Q: How does the starting antibody Fv sit on its target, a NIF system FeS cluster assembly NifU C-terminal domain-containing protein?

Target: MHEQVQEALNKLRPFLLRDGGDVELVEVNDGIVRLRLLGACGSCPSSMITLKAGIERALVSAVPGVREIEQIV

Starting design: VH: QVQLVQSGAEVKKPGSSVKVSCKASGYTFTDYTISWVRQAPGQGLEYLGIIRPYIGSANYNEKFKGRVTITADKSTSTAYMELSSLRSEDTAVYYCAREPRFPWSEDVGMDVWGQGTMVTVSS VL: DVVMTQSPLSLPVTLGQPASISCRSSQSFVDKNDDANFYWFQQRPGQSPRRLIYKVSDRDSGVPDRFSGSGSGTDFTLKISRVEAEDVGVYYCMQLHGTTATFGQGTKLEIK

Here is the predicted structure of the unmutated complex.
């Protein structure tokens, strides 16, 4: 599952980079994906809720067994 | 009505600078990015860079890094492109273009364009 | 550096006939998400560029259905099923690559 999540995140990275940020996969455990949001995205609270929801939607759709994401500081 | 309205034509001497404005209306300025593209007479389109008004960060085409500065003013919904050390080959029409943002859209390319600003560099 | 190569660069067409413009990227994008970053623009004489196609094949609002886009990987095509007088102009492909963008050289479509 970790490999599938990393692949899915790699496909999102061009969009995240264009939006001024990046993402780092920290771990995958029991369908919960733990991520660190990097760059300007990680420092803008209103933008963060929107980005988290978009990334979660993409991962749940792309990777069977993913249930939710959790942002790590 | 979504619009990008640019400042008027400019005639500049070599070695000077130009600053082109791009005023946005009809949408929430901080929900989109602004890209800048130029077109020399009879030539194709050339990407200059992008500004993200919601965080104030920019990225530039490496060819123009060091000469181009792109900024945004959230209070006036206006983006700016400044090109320094002007040369005759910088004579072009300069366009701003709006781009949707991830995660709202998987379509993030230049959906609305300004009318263009002619910049002429001559002695 | 990514290079976008359009063919042909000049395209004279008889009214009512089909037209086809190809665009080739110098880098292989083997992944369907990279294809979503591919666009076509139309620039009529004396006007700003106008977006025609996004996501390789999706028409923008108000674009006639005689325009269609296709392709994947490194090879992309814009087709006009029946050219009309209003289609005169220059057509550009474009691809987004993270924080940058690359345009093709343009294809000038003219009526014979």
């Amino acid at each position: 599952m970790h490999e599938q999540v990393q692949e899915a995140l790699n496909k999102l990275r061009p969009f995240l980079l264009r939006d001024g940020g990046d993402v780092e996969l920290v771990e995958v455990n029991d369908g919960i994906v733990r991520l660190r949001l990097l760059g300007a995205c990680g420092s803008c609270p209103s933008s963060m809720i929107t980005l988290k929801a978009g990334i979660e939607r993409a991962l749940v759709s792309a990777v069977p067994g993913v249930r939710e994401i959790e942002q790590i500081v | 009505q979504v619009q990008l309205v640019q400042s008027g034509a400019e005639v500049k001497k070599p070695g000077s600078s130009v600053k082109v404005s791009c005023k946005a209306s009809g949408y929430t300025f901080t929900d989109y990015t602004i890209s800048w593209v130029r077109q020399a007479p009879g030539q194709g389109l050339e990407y200059l860079g992008i500004i993200r008004p919601y965080i104030g960060s920019a990225n530039y085409n490496e060819k123009f890094k060091g000469r181009v500065t792109i900024t945004a003013d959230k209070s006036t919904s206006t983006a700016y492109m400044e090109l320094s050390s002007l040369r005759s080959e910088d004579t072009a029409v300069y366009y701003c273009a709006r781009e949707p943002r991830f995660p709202w859209s998987e379509d993030v390319g230049m959906d609305v364009w300004g009318q263009g600003t002619m910049v002429t560099v001559s002695s | 550096d990514v290079v976008m190569t359009q063919s042909p660069l000049s395209l004279p067409v008889t009214l009512g006939q089909p037209a086809s413009i190809s665009c080739r990227s110098s880098q292989s994008f083997v992944d369907k998400n990279d294809d979503a970053n591919f666009y076509w623009f139309q620039q009529r004489p004396g006007q700003s560029p106008r977006r025609l196609i996004y996501k390789v094949s999706d028409r923008d609002s108000g674009v006639p259905d005689r325009f269609s886009g296709s392709g994947s990987g490194t090879d992309f095509t814009l087709k006009i099923s029946r050219v009309e007088a209003e289609d005169v102009g220059v057509y550009y492909c474009m691809q987004l690559h993270g924080t940058t963008a690359t345009f093709g050289q343009g294809t000038k479509l003219e009526i014979k």

A: Every structure and binding verdict here comes from computation, not experiment. Numbering is sequential along each chain.

Heavy-chain E99 and R101, in CDR-H3, form salt bridges with target R18 and D19 respectively, while light-chain G98 and T100 hydrogen-bond to target R18 through their backbones. Heavy-chain F102 lies against a hydrophobic patch of target L12, F15, L16, L51 and G54. Each round mutates the best design so far, the template.

Q: Is light-chain G98->W something I'd regret ordering?

A: Probably; predicted binding gets worse. The glycine's backbone bonds to target R18, and with tryptophan no reliable binding pose emerges. This part of CDR-L3 may need glycine's small size or flexibility.

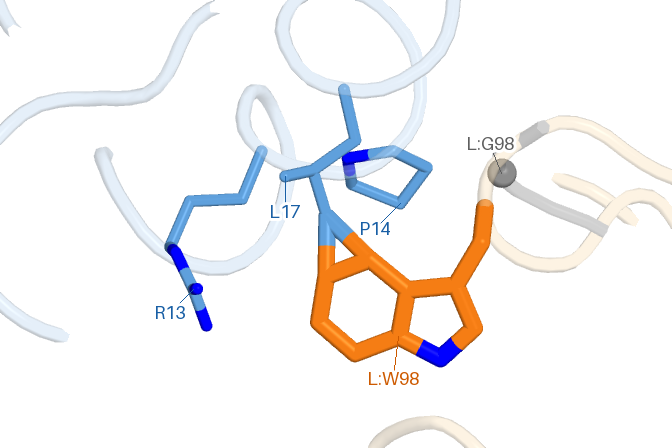
Light-chain G98->W near target R13, P14 and L17, with the old side chain gray, the new one orange and target residues blue. Throughout, dashed lines are the polar contacts of just the one model drawn; only those that persist from model to model count as bonds in the text.

Q: Is heavy-chain T33->N + Y54->N likely to hurt the interaction?

A: No, it is predicted to help, and this becomes the template. In CDR-H1, N33 hydrogen-bonds to target D19, where threonine has no steady contact. In CDR-H2, N54 gives up the tyrosine's bonds and packing with that aspartate. Light-chain T99 also gains a backbone bond to target R18. The aspartate may be better served from position 33, but neither mutation is tested alone.

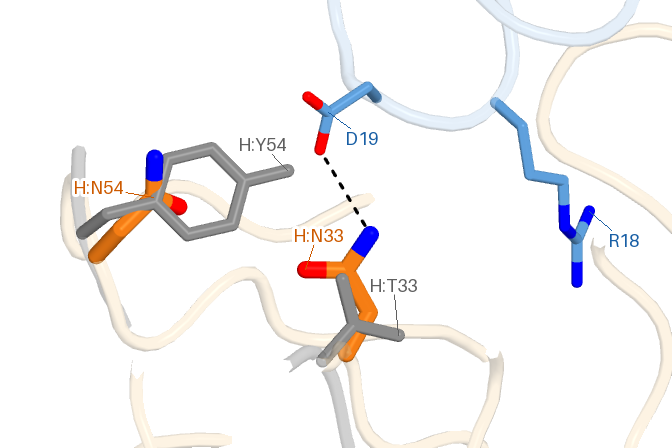
Heavy-chain T33->N + Y54->N with target R18 and D19.

Q: Does the antibody bind better with heavy-chain R101->A + V108->D?

A: No, it is predicted to bind far worse. In the template, R101 pairs with target D19 and V108 rests against target F15 and R18; the variant cannot be placed with confidence. Removing a positive charge and adding a negative one near an aspartate plausibly disfavors docking.

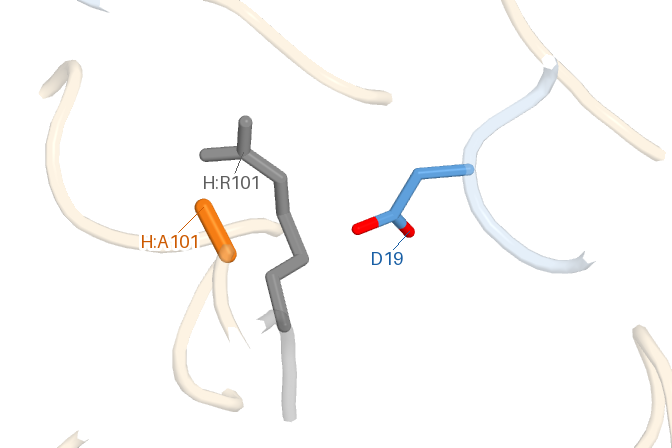
Heavy-chain R101->A with target D19.

Q: For heavy-chain P103->F, which way does binding move?

A: Downward, in the prediction. Proline touches target T50, L51 and G54, while phenylalanine reaches target L12, L51, G54 and I55. However, heavy-chain F102 loses target L12 and L51, and heavy-chain R101 loses its salt bridge. The new ring seems to compete with its neighbor for the same patch.

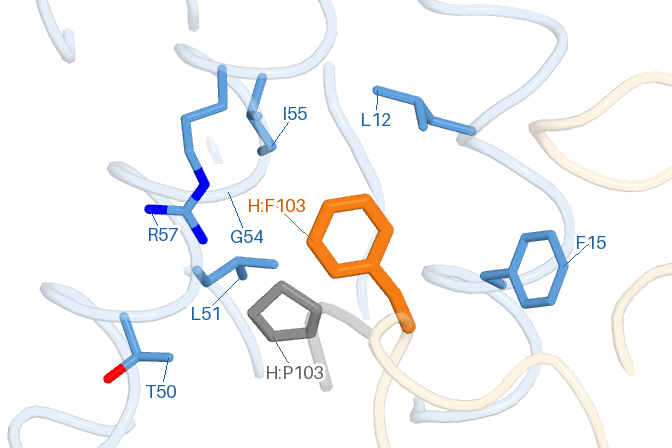
Heavy-chain P103->F with target L12, T50, L51, G54 and I55.

Q: How would binding shift with light-chain T100->W?

A: It is expected to weaken. The backbone bond to target R18 survives, but heavy-chain V108 loses contact with that arginine. The bulky indole may disturb the packing around it.

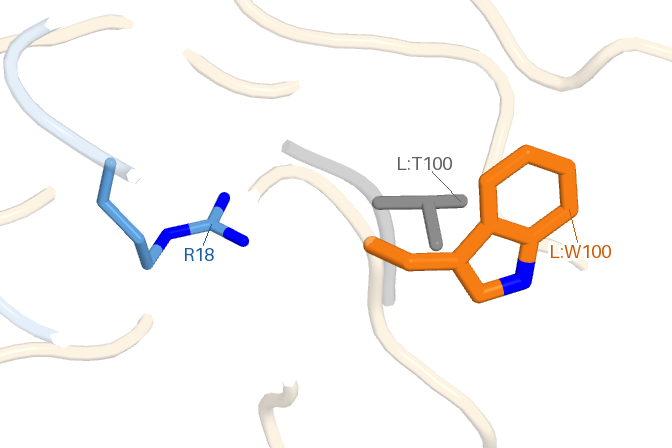
Light-chain T100->W with target R18.

Q: Would I regret ordering heavy-chain E106->W + light-chain N37->L?

A: No, predicted binding improves, and both enter the template. Heavy-chain E106 touches only target F15, whereas tryptophan covers target L12, F15 and A58. Light-chain N37 just grazes target P14, whereas leucine settles against target F15. A salt bridge also appears between light-chain D34 and target K11. Nonpolar side chains probably suit this greasy helical surface better, though the credit cannot be divided.

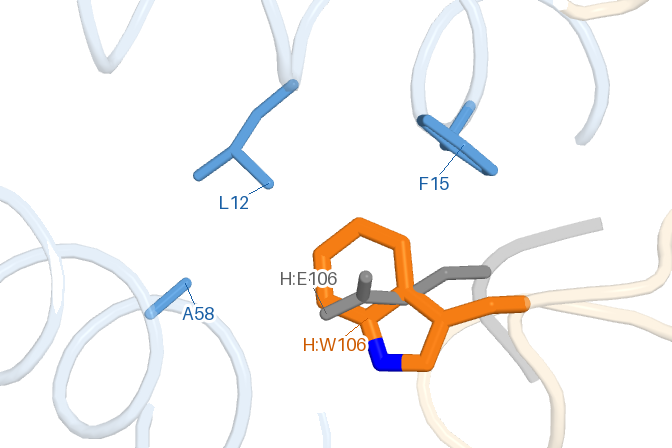
Heavy-chain E106->W with target L12, F15 and A58.

Q: Is light-chain N33->V + T100->Y likely to harm binding?

A: Yes, the prediction is worse. Valine trades a glancing contact with target K11 for packing against target N10 and P14, and the light-chain D34 salt bridge disappears. Tyrosine keeps the backbone bond to target R18. Either the lost charge pair or another large ring at position 100 could be responsible.

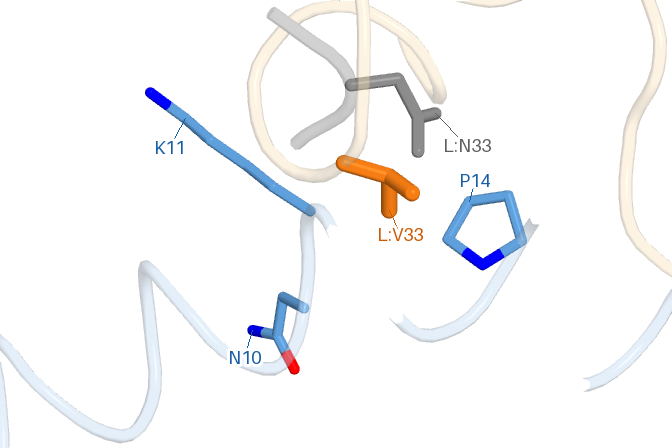
Light-chain N33->V with target N10, K11 and P14.

Q: Does it bind better with light-chain L96->I?

A: Yes, modelled binding is better, making this the template. Both isomers lie against target R18. With isoleucine, heavy-chain framework Y47 gains a hydrogen bond to that arginine and heavy-chain F102 regains target G54, although heavy-chain P103 loses target L51. Branching closer to the backbone may help the arginine seat between the two chains.

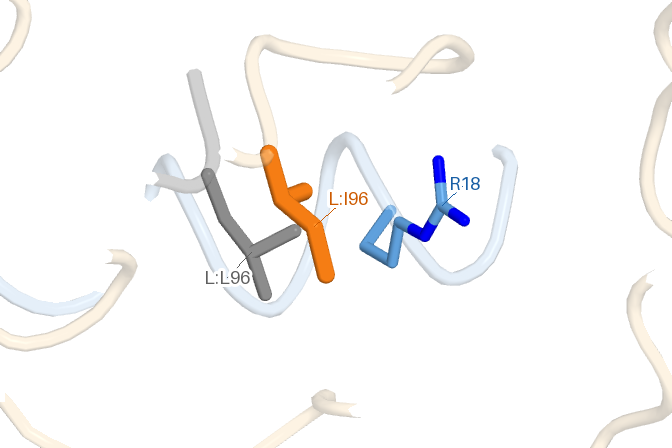
Light-chain L96->I with target R18.

Q: For heavy-chain R101->G + light-chain I96->Y, what is the direction of any change?

A: Steeply downward for predicted binding. The original residues supply a salt bridge to target D19 and packing against target R18. The variant has no dependable pose to inspect, but lost charge, a looser loop and crowding by tyrosine are all plausible causes.

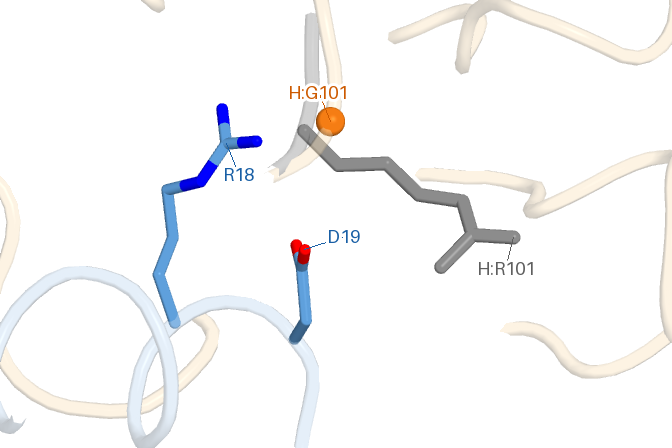
Heavy-chain R101->G with target R18 and D19.

Q: How would binding shift if the antibody took on heavy-chain E99->D?

A: It is predicted to weaken. Aspartate still pairs with target R18, but light-chain G98 loses its bond to that residue. Heavy-chain R52 gains a salt bridge to target D19 while leaving target G20. The shorter acid may draw the arginine away from its other partners.

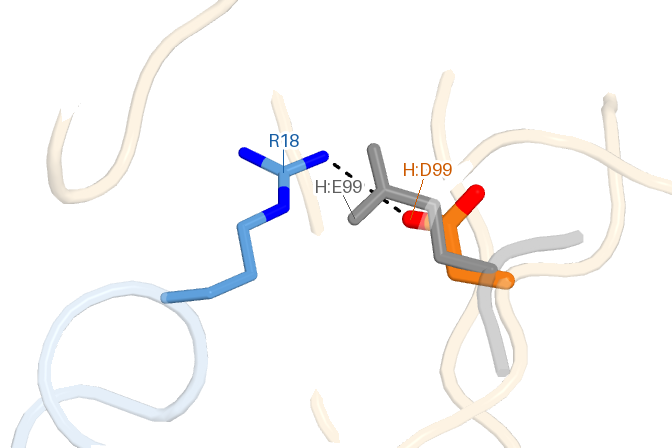
Heavy-chain E99->D with target R18.

Q: Is heavy-chain N33->H + F102->L an order I'd regret?

A: Probably; computed binding gets far worse. Histidine keeps the hydrogen bond to target D19 and presses against it, while heavy-chain R101 loses its salt bridge there. Leucine holds target F15, L16 and L51 but misses L12, G54 and I55. Crowding at the aspartate and thinner hydrophobic coverage may both contribute.

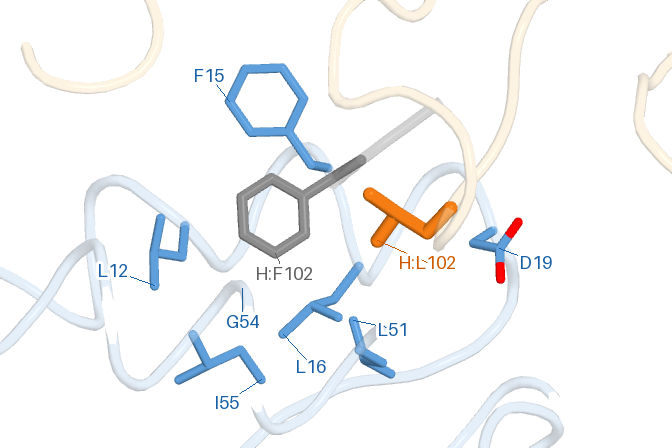
Heavy-chain F102->L with target L12, F15, L16, D19, L51, G54 and I55.

Q: Would heavy-chain W106->E + V108->Q hurt the interaction?

A: Yes, it is predicted to hurt badly. Glutamate retains target F15 but gives up L12 and A58. Glutamine keeps valine's contacts and adds hydrogen bonds to target D19 and the target F15 backbone, yet the heavy-chain R101 salt bridge is lost. The new polar bonds apparently cannot repay those losses.

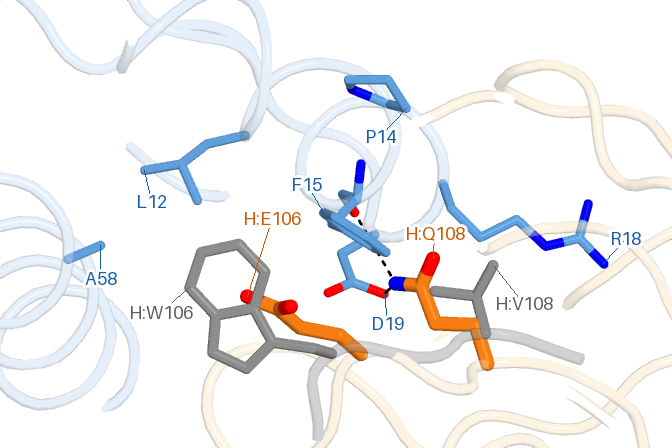
Heavy-chain W106->E + V108->Q with target L12, F15, R18, D19 and A58.

Q: Is binding better with light-chain T100->V?

A: No, it is predicted to be about the same, so the template keeps threonine. Valine only brushes target R18, without the backbone bond. Alongside the tryptophan and tyrosine rounds, this suggests that compact size matters more here than that bond.

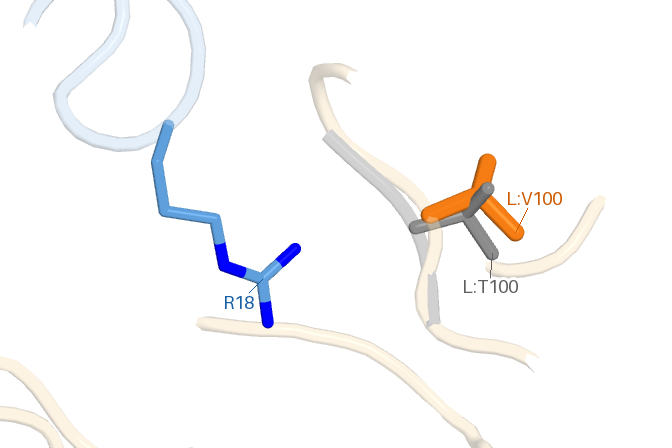
Light-chain T100->V with target R18.

Q: Which direction, if any, does binding take with heavy-chain N33->Y?

A: Sharply downward, as modelled. Tyrosine still hydrogen-bonds to target D19 and adds packing, but heavy-chain S35 and I50 lose target R18, and heavy-chain R52 loses target G20. A ring here seems to disrupt neighboring contacts, which also fits the histidine round.

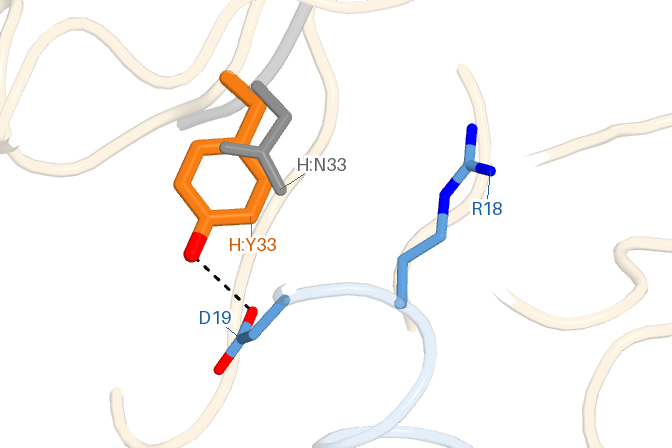
Heavy-chain N33->Y with target R18 and D19.

Q: How would binding respond to heavy-chain F102->M + V108->L?

A: It is expected to weaken greatly. Methionine misses target L12, G54 and I55, which the phenyl ring reaches. Leucine keeps valine's contacts with target F15 and R18, though light-chain G98 loses its bond to the latter. The missing ring is a likely cause, but added bulk at 108 may share the blame.

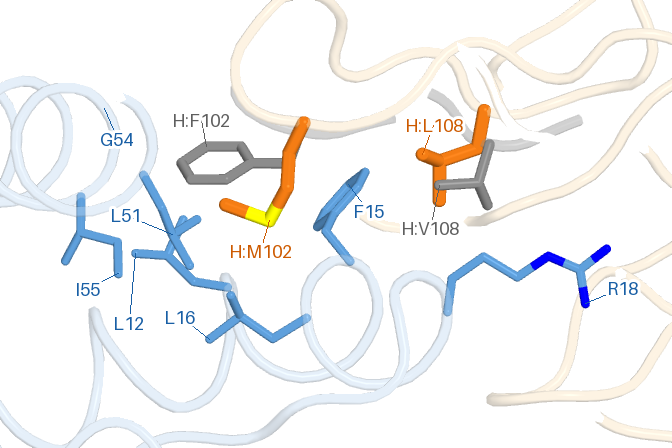
Heavy-chain F102->M + V108->L with target L12, F15, L16, R18, L51, G54 and I55.

Q: Would I be sorry to order heavy-chain F102->Q?

A: Probably; predicted binding is far worse. Glutamine makes no lasting contact with the patch that phenylalanine covers, and heavy-chain P103 comes away from target T50 and G54. This round isolates position 102, and suggests that a polar amide cannot replace a broad nonpolar ring there.

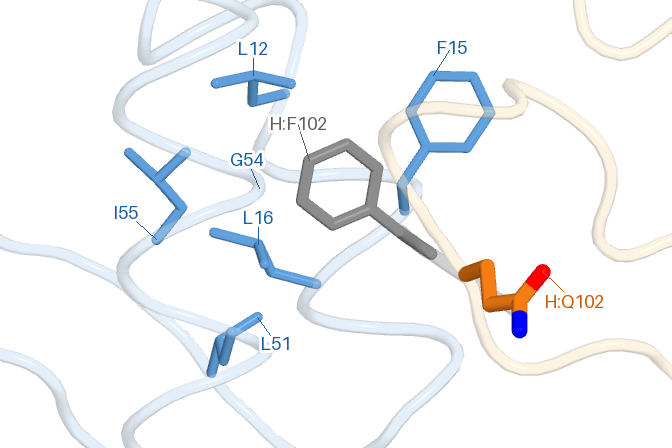
Heavy-chain F102->Q with target L12, F15, L16, L51, G54 and I55.

Q: Is heavy-chain R101->S + P103->F likely to damage the interaction?

A: Yes, severely, by the prediction. Serine offers target D19 a hydrogen bond in place of a salt bridge. Phenylalanine touches target T50 and L51 instead of T50 and G54, and heavy-chain W104 loses target T50. P103->F alone is unfavorable on an earlier template, so the lost charge may be only part of the cost.

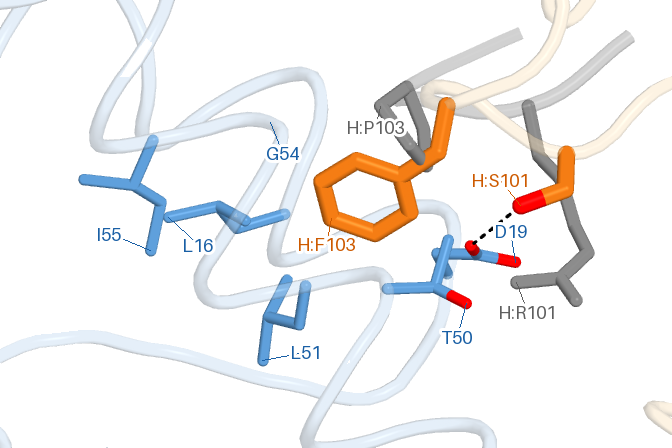
Heavy-chain R101->S + P103->F with target D19, T50, L51 and G54.

Q: Does the antibody bind better with heavy-chain N54->S?

A: No, computed binding is about the same, and the template stands. Asparagine only skims target S47 and serine has no steady partner, so there appears to be little to lose.

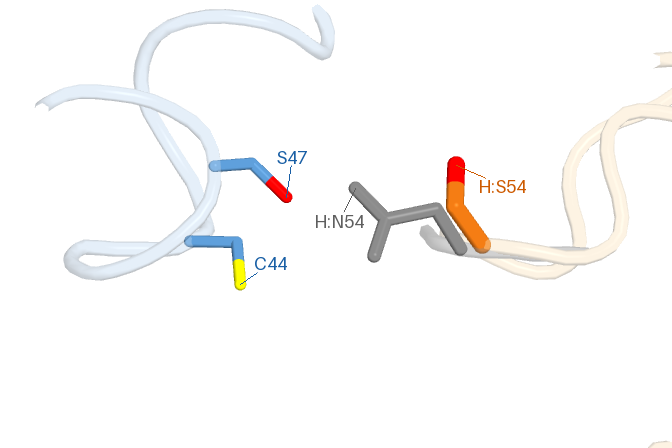
Heavy-chain N54->S with target C44 and S47.

Q: Which design comes out best overall?

A: The one carrying heavy-chain T33->N + Y54->N + E106->W and light-chain N37->L + L96->I. It is predicted to bind far better than the start, with moderate confidence in the modelled interface.

Final design: VH: QVQLVQSGAEVKKPGSSVKVSCKASGYTFTDYNISWVRQAPGQGLEYLGIIRPNIGSANYNEKFKGRVTITADKSTSTAYMELSSLRSEDTAVYYCAREPRFPWSWDVGMDVWGQGTMVTVSS VL: DVVMTQSPLSLPVTLGQPASISCRSSQSFVDKNDDALFYWFQQRPGQSPRRLIYKVSDRDSGVPDRFSGSGSGTDFTLKISRVEAEDVGVYYCMQIHGTTATFGQGTKLEIK

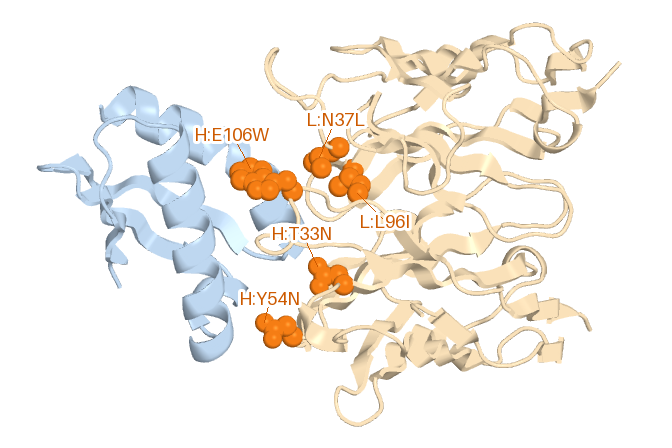
The whole final complex, with the target pale blue, the binder pale orange and side chains that differ from the start as orange spheres.

Q: What does this target want from a binder?

A: The predictions favor a close polar fit around target R18 and D19. The arginine takes a glutamate at heavy-chain 99, hydrogen bonds from heavy-chain S35 and Y47, an isoleucine at light-chain 96, and the backbone of light-chain 98 to 100. The aspartate takes a positive charge from heavy-chain R101 and a compact hydrogen-bond donor in heavy-chain N33.

They also favor broad nonpolar cover over the target's helices around L12, F15 and L51. Heavy-chain F102 is central, supported by heavy-chain P103, W106 and V108 and light-chain L37, though those last three are only tested in paired mutations.

They disfavor replacing the ring at heavy-chain 102, shortening the acid at 99, or putting aromatics at heavy-chain 33 and 103 or light-chain 98 and 100. Pairs that remove heavy-chain R101 or make heavy-chain 108 polar also fare badly. Above all, they argue against gaining a contact at the expense of its neighbors' contacts.